The target is a winged helix-turn-helix domain-containing protein from Eubacteriales, possibly a single domain of it: MSQCEKIIRYMKDFGSITTMQAFDDLDITRLSARIYDLKALGYKIKTETVKRRNRYGEKKVYFKYSLEETA

The starting design is a 94-residue helical minibinder: SEEEERNREVIEEIKRLLRKLLRIVEEKGSDAKEDVFETLKKILDLINAYGSQDHRKLKRVIDVIDERVDNYGNSSDPDIFKSVAEKMLRALNQ

The two are predicted to dock like this:
């Protein structure tokens, strides 16, 4: 199963995928490049910036990707 | 071609965003982290909406995001923010 196929399955199963999830769950280290490939194949993918603070008050920022519901 | 013109326009807009980001980093230092990610999102959206598949320069910009931002995503070091933007600008100017 290709990395792009794994990402699509992941988003269908869990609703979205983040950079850390791609690494931890799928061993994918180049998520942004795979999203570029998926969009070139015709998938409609929403990109969101997620902002959190850890318990030490430090900002943690990352991208979250999900399949768009389109007609 | 129309495709080549569209890619040139995308590249010029990415350069504009990166130059603006460098000014923001200079002004805000470590407080620019959210601005960095918002700019990178705009760049990704431009490439994915209007960029050609397998465009060498656009792929290099995406590679910088994967290599530098994911490795330094928790960093608030403004030199890293500057380095990311400058590396992308160099890739677009080659």
């Amino acid at each position: 199963m290709s990395q792009c196929e794994k990402i699509i399955r992941y988003m269908k199963d869990f609703g979205s995928i983040t950079t850390m999830q791609a690494f931890d769950d799928l061993d994918i280290t180049r998520l942004s490049a795979r999203i570029y490939d998926l969009k070139a194949l015709g998938y409609k993918i929403k990109t969101e910036t997620v902002k959190r603070r850890n318990r030490y008050g430090e900002k943690k920022v990352y991208f979250k990707y999900s399949l768009e519901e389109t007609a | 071609s129309e495709e080549e013109e569209r890619n040139r326009e995308v590249i010029e807009e990415i350069k504009r965003l990166l130059r603006k980001l460098l000014r923001i980093v200079e002004e805000k230092g470590s407080d620019a982290k959210e601005d960095v990610f918002e700019t990178l999102k705009k760049i990704l959206d431009l490439i994915n909406a209007y960029g050609s598949q397998d465009h060498r320069k656009l792929k290099r910009v995406i590679d910088v995001i994967d290599e530098r931002v994911d490795n330094y995503g928790n960093s608030s070091d403004p030199d890293i923010f500057k380095s990311v933007a400058e590396k992308m600008l160099r890739a677009l100017n080659q």

The site spans a helical surface of the target, including Ser32, Ile35 and Tyr36, and a strand surface around Val61 and Phe63, with Thr19, Phe23 and Arg30 nearby. The binder's second helix runs across the strands, and the loop after it meets target Tyr36. Its third helix lies against target Arg30, Ser32 and Ala33.

All structures and outcomes here are computed, and none has been tested experimentally. Each variant makes replacements in the baseline, the best binder so far, and is compared with it.

## Variant 1: L44F and H55F

With L44F and H55F, the modelled interaction gets weaker. Binder Leu44 rests on target Phe63, whereas phenylalanine meets Ser32, Ile35 and Tyr65 instead. In the binder's loop, position 55 loses its backbone hydrogen bond to target Tyr36, as does neighboring Asp54. Either replacement could be responsible, and neither is kept.

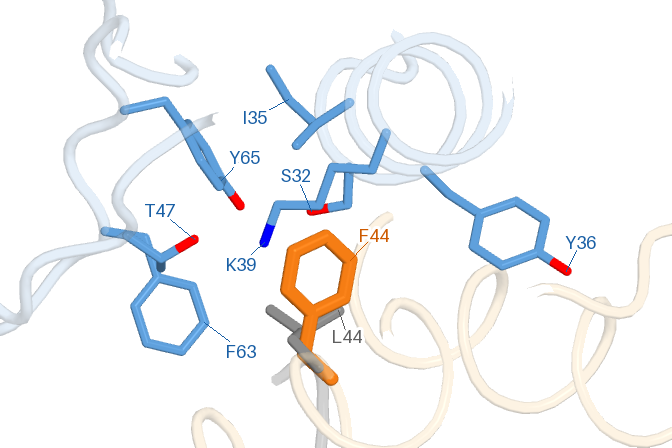
L44F near target Ser32, Ile35, Phe63 and Tyr65, with the old side chain gray, the new one orange and target residues blue. These views use one predicted model apiece and draw its polar contacts as dashes; a bond that most other predictions lack is treated as absent in the text.

## Variant 2: F37R, L44F and Q53E

Combining F37R, L44F and Q53E brings a large predicted loss, and the binder can no longer be placed reliably. In the baseline, binder Phe37 covers target Val61, Tyr62 and Phe63. A charged arginine plausibly suits that greasy patch poorly, but the other replacements cloud the interpretation. The baseline stands.

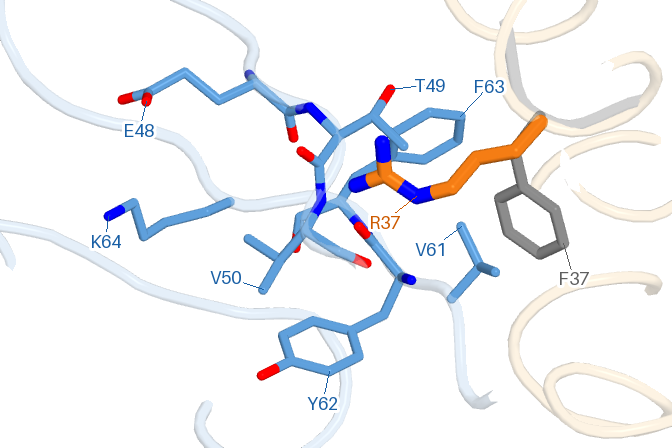
F37R, laid onto the earlier design's pose, beside target Val61, Tyr62 and Phe63.

## Variant 3: N48F and K59R

The pair N48F and K59R is computed to be favorable. At the end of the binder's second helix, Asn48 touches target Tyr36 and Lys39, while phenylalanine offers a nonpolar face to Ile35 and Tyr36. Binder Arg59 keeps the lysine's contact with target Tyr36 and adds a salt bridge to Asp37, despite approaching the positive Arg34. Either could account for the gain, and both enter the baseline.

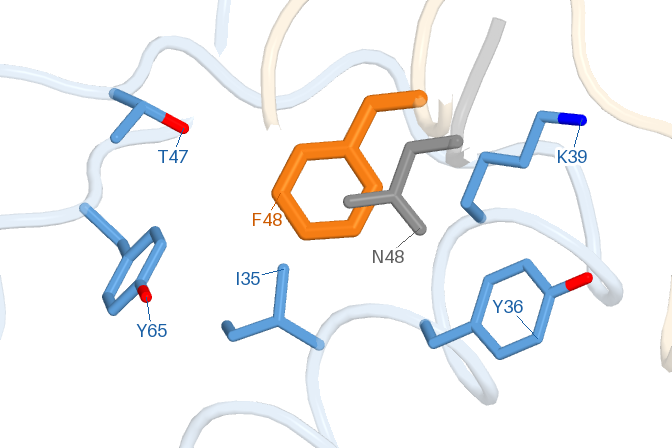
N48F beside target Ile35, Tyr36 and Lys39.

## Variant 4: E38L, I62M and N74R

The predicted effect of E38L, I62M and N74R is strongly negative. Leucine cannot make binder Glu38's hydrogen bond to target Thr49. Methionine at 62 retains target Ala33 and Tyr36 but lets go of Ser32. Binder Asn74 lies against target Lys60, whereas arginine only grazes Met20. These losses may add up, and the variant is dropped.

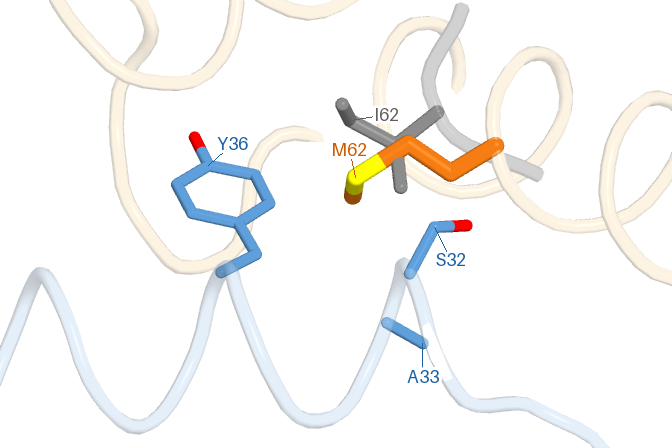
I62M with target Ser32, Ala33 and Tyr36.

## Variant 5: K33L

K33L alone makes the modelled interaction stronger. Binder Lys33, in the second helix, donates a hydrogen bond to the backbone of target Lys59 and touches Val61. Leucine gives up the bond but nestles against both residues. It may help by offering nonpolar surface while removing a positive charge near a target lysine. Leu33 is carried forward.

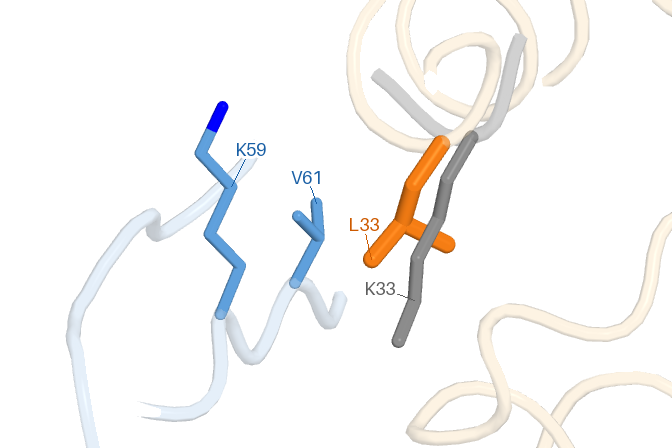
K33L next to target Lys59 and Val61.

## Variant 6: D70L

D70L yields a predicted gain. In the binder's third helix, Asp70 hydrogen-bonds to target Thr19, while leucine reaches Phe23 and Thr29. Binder Lys41 and Val69 also pick up contact with target Phe63. Covering an aromatic ring with hydrocarbon appears to be worth more here than the polar bond, and Leu70 joins the baseline.

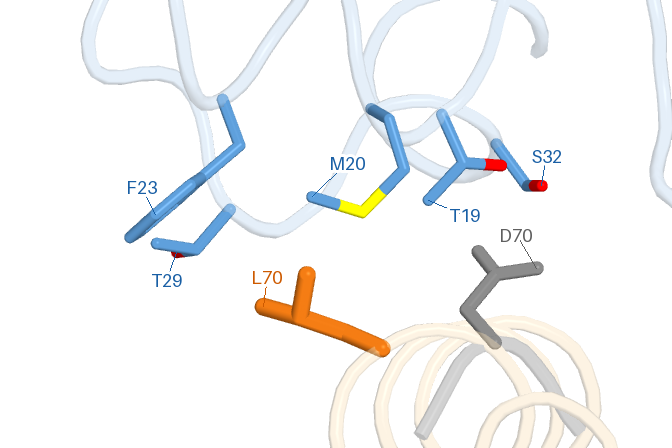
D70L among target Thr19, Phe23 and Thr29.

## Variant 7: V69L and A91V

With V69L and A91V, the design is expected to be a stronger binder. Leucine at 69 meets target Phe63 just as valine does, though its extra length may fill the space better. Position 91, in the fourth helix, stays off the target. Meanwhile, backbone hydrogen bonds to target Tyr36 shift from binder Asp54 and His55 to Gly51 and Gln53. The source of the gain is uncertain, and both replacements are kept.

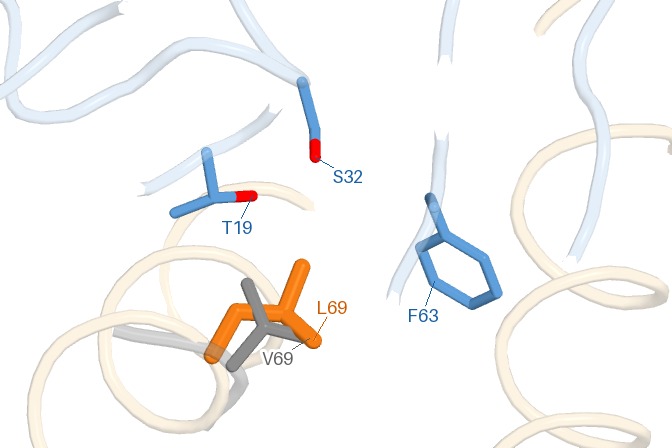
V69L near target Thr19, Ser32 and Phe63.

## Variant 8: D66G and L70S

D66G with L70S is computed to be highly unfavorable. Binder Asp66 hydrogen-bonds to the side chain of target Ser32 and the backbone of Ser32 and Ala33, a classic way for a carboxylate to cap the start of a helix. Glycine cannot do this. Serine at 70 also gives up target Phe23 and Thr29 and hardly reaches Thr19. Both losses probably matter, and the baseline is unchanged.

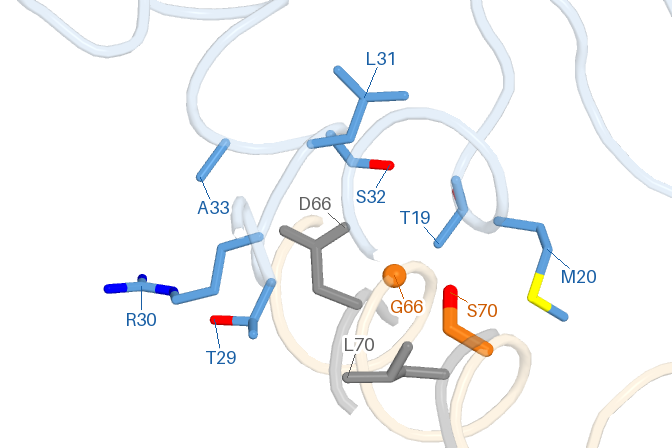
D66G and L70S facing target Thr19, Thr29, Ser32 and Ala33.

## Variant 9: V64L

The predicted effect of V64L is negative. Neither side chain at this third-helix position makes steady contact with the target. Elsewhere, binder Leu44 leaves target Ser32 and binder Asn74 leaves target Val61, although binder Glu38 regains its bond to target Thr49. An indirect shift in packing is possible, but the contacts give no clear cause. Val64 stays.

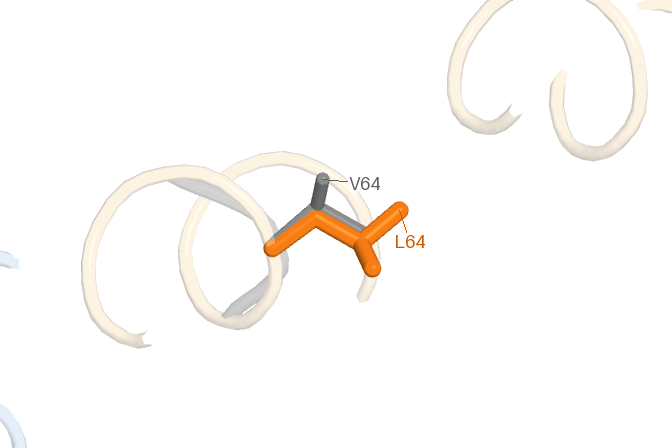
V64L, with no target residue close enough to be drawn.

## Variant 10: F37L

F37L gives a predicted loss. The binder's phenylalanine spans target Val61, Tyr62 and Phe63, but leucine reaches only Val61. Being hydrophobic is apparently not enough here, and the shorter, branched side chain seems to cover too little of the strand. Phe37 is retained.

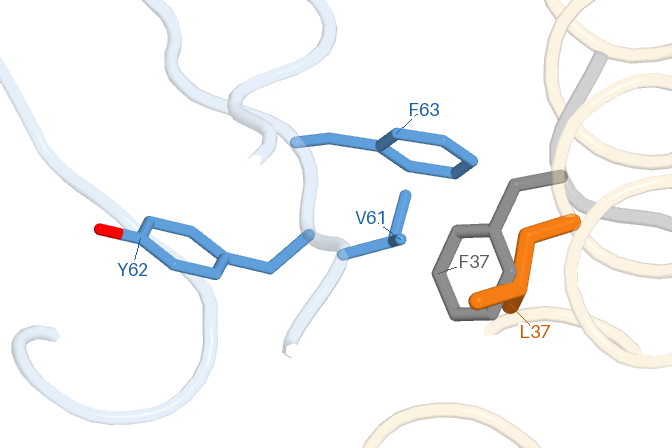
F37L against target Val61, Tyr62 and Phe63.

## Variant 11: F37M

F37M leaves the modelled interaction essentially unchanged. Methionine loses the ring's contact with target Tyr62 but holds both Val61 and Phe63. This suggests that reach matters more than aromaticity at binder position 37. With no clear advantage to switching, the baseline keeps phenylalanine.

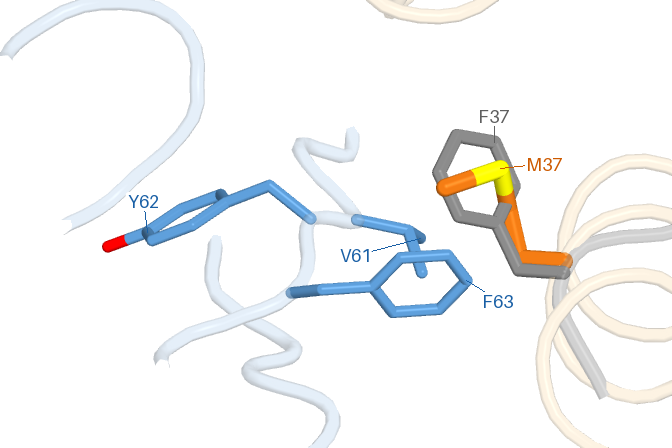
F37M beside target Val61, Tyr62 and Phe63.

## Variant 12: R19E

R19E is computed to be about neutral. Position 19 lies in the binder's first helix, where neither arginine nor glutamate engages the target, which likely explains why reversing the charge matters so little. The replacement is not adopted.

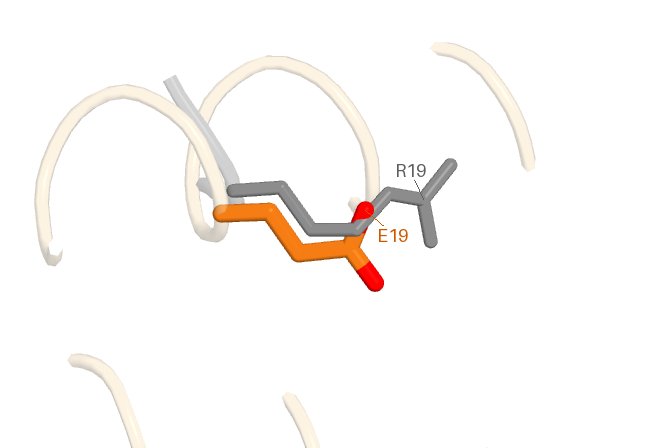
R19E, with no target residue near enough to show.

## Variant 13: E2P, G51A and Y72N

Together, E2P, G51A and Y72N make the modelled interaction much weaker. Binder positions 2 and 72 are off the interface before and after. Alanine at 51 touches target Tyr36, Lys39 and Ala40, but the backbone hydrogen bonds from binder residues 51 to 53 to Tyr36 disappear, while one from His55 returns. The loop may need glycine's flexibility, though the other replacements could disturb the binder's fold. None is kept.

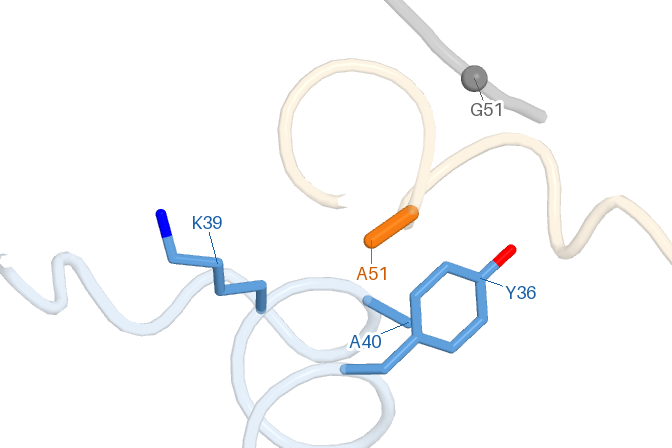
G51A near target Tyr36, Lys39 and Ala40, with the old binder laid onto the new pose.

## Variant 14: R8E, F48M and R68Y

R8E, F48M and R68Y have a positive predicted effect. Methionine at 48 touches the same target residues that phenylalanine does in the baseline: Ile35, Tyr36 and Lys39. Binder positions 8 and 68 make no lasting contact with the target. Binder Leu70 adds target Thr19, while binder Leu44 loses target Phe63. These contacts do not explain the gain, and all three replacements pass into the baseline.

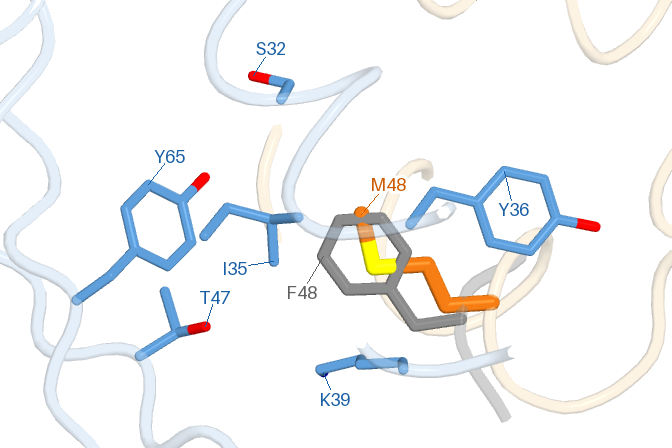
F48M with target Ile35, Tyr36 and Lys39.

## Variant 15: F37L and Q53R

Carrying F37L and Q53R, the design is expected to be a weaker binder. This time leucine reaches target Val61 and Phe63, missing only Tyr62. In the binder's loop, Gln53 lies against target Tyr36 and hydrogen-bonds to Asp37. Arginine trades these for a backbone bond to Tyr36 and forms no salt bridge. Since F37L was already computed to be unfavorable alone, arginine's share is unclear. The variant is set aside.

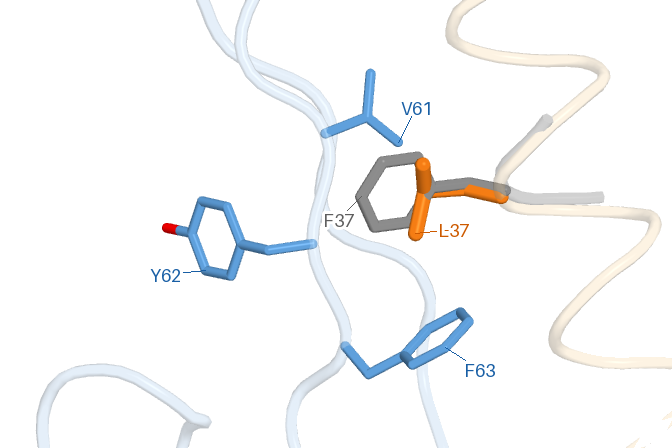
F37L alongside target Val61, Tyr62 and Phe63.

## Variant 16: M48D, D66E and L70K

M48D, D66E and L70K produce a steep predicted loss, with no dependable binding arrangement. Charges replace the binder's nonpolar side chains facing target Ile35 and Phe23, and glutamate may be too long to reproduce binder Asp66's bonds to target Ser32 and Ala33. These explanations rest only on the old contacts and cannot be separated. The baseline holds.

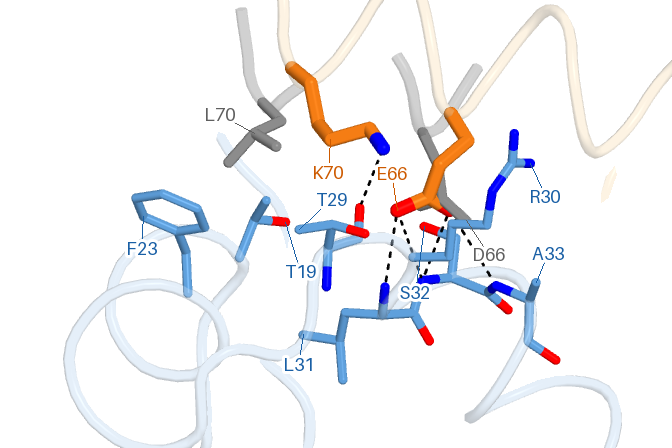
D66E and L70K near target Phe23, Thr29, Ser32 and Ala33.

## Variant 17: L70Y

L70Y is computed to be unfavorable. Tyrosine keeps leucine's contacts with target Phe23 and Thr29 but loses Thr19. A bulky, rigid ring with a polar tip may fit this spot less well than a compact aliphatic group, so binder Leu70 remains.

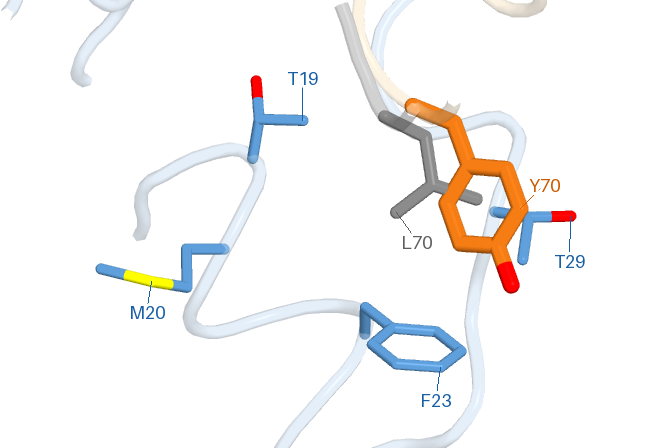
L70Y among target Thr19, Phe23 and Thr29.

## The final design

The best design overall is variant 14: SEEEERNEEVIEEIKRLLRKLLRIVEEKGSDALEDVFETLKKILDLIMAYGSQDHRKLRRVIDVIDEYLLNYGNSSDPDIFKSVAEKMLRVLNQ

Relative to the start, it carries R8E, K33L, N48M, K59R, R68Y, V69L, D70L and A91V. It is expected to be a much stronger binder, and its interface is modelled with confidence.

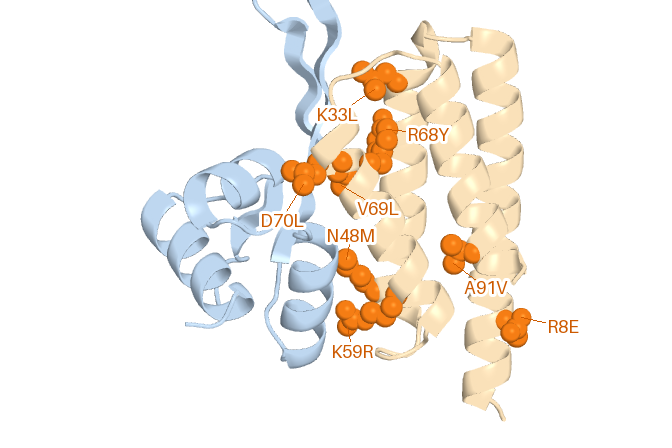
The final complex, with the target pale blue, the binder pale orange and side chains that differ from the start shown as orange spheres.

## What this target wants

The predictions favor nonpolar side chains of well-matched size. The clearest cases are binder Leu33 against target Lys59 and Val61, phenylalanine or methionine at binder position 37 across target Val61 and Phe63, and binder Leu70 against target Thr19, Phe23 and Thr29. Binder Met48 on target Ile35 and Tyr36, and binder Leu69 on target Phe63, fit this pattern but were only introduced alongside other replacements.

The favored designs also keep specific polar contacts. Binder Asp66 caps the target helix at Ser32 and Ala33, and binder Arg59 and Asp63 pair with target Asp37 and Arg30, respectively. The binder's loop from Gly51 to Gln53 holds target Tyr36, partly through backbone hydrogen bonds. None of these was tested in isolation.

The predictions argue against leucine at binder position 37, tyrosine or aspartate at 70, and leucine at 64, even though that position is off the interface. More tentatively, because the evidence comes from combined replacements, they discourage charges at 37 and 48, serine or lysine at 70, and replacing Gly51 or Asp66.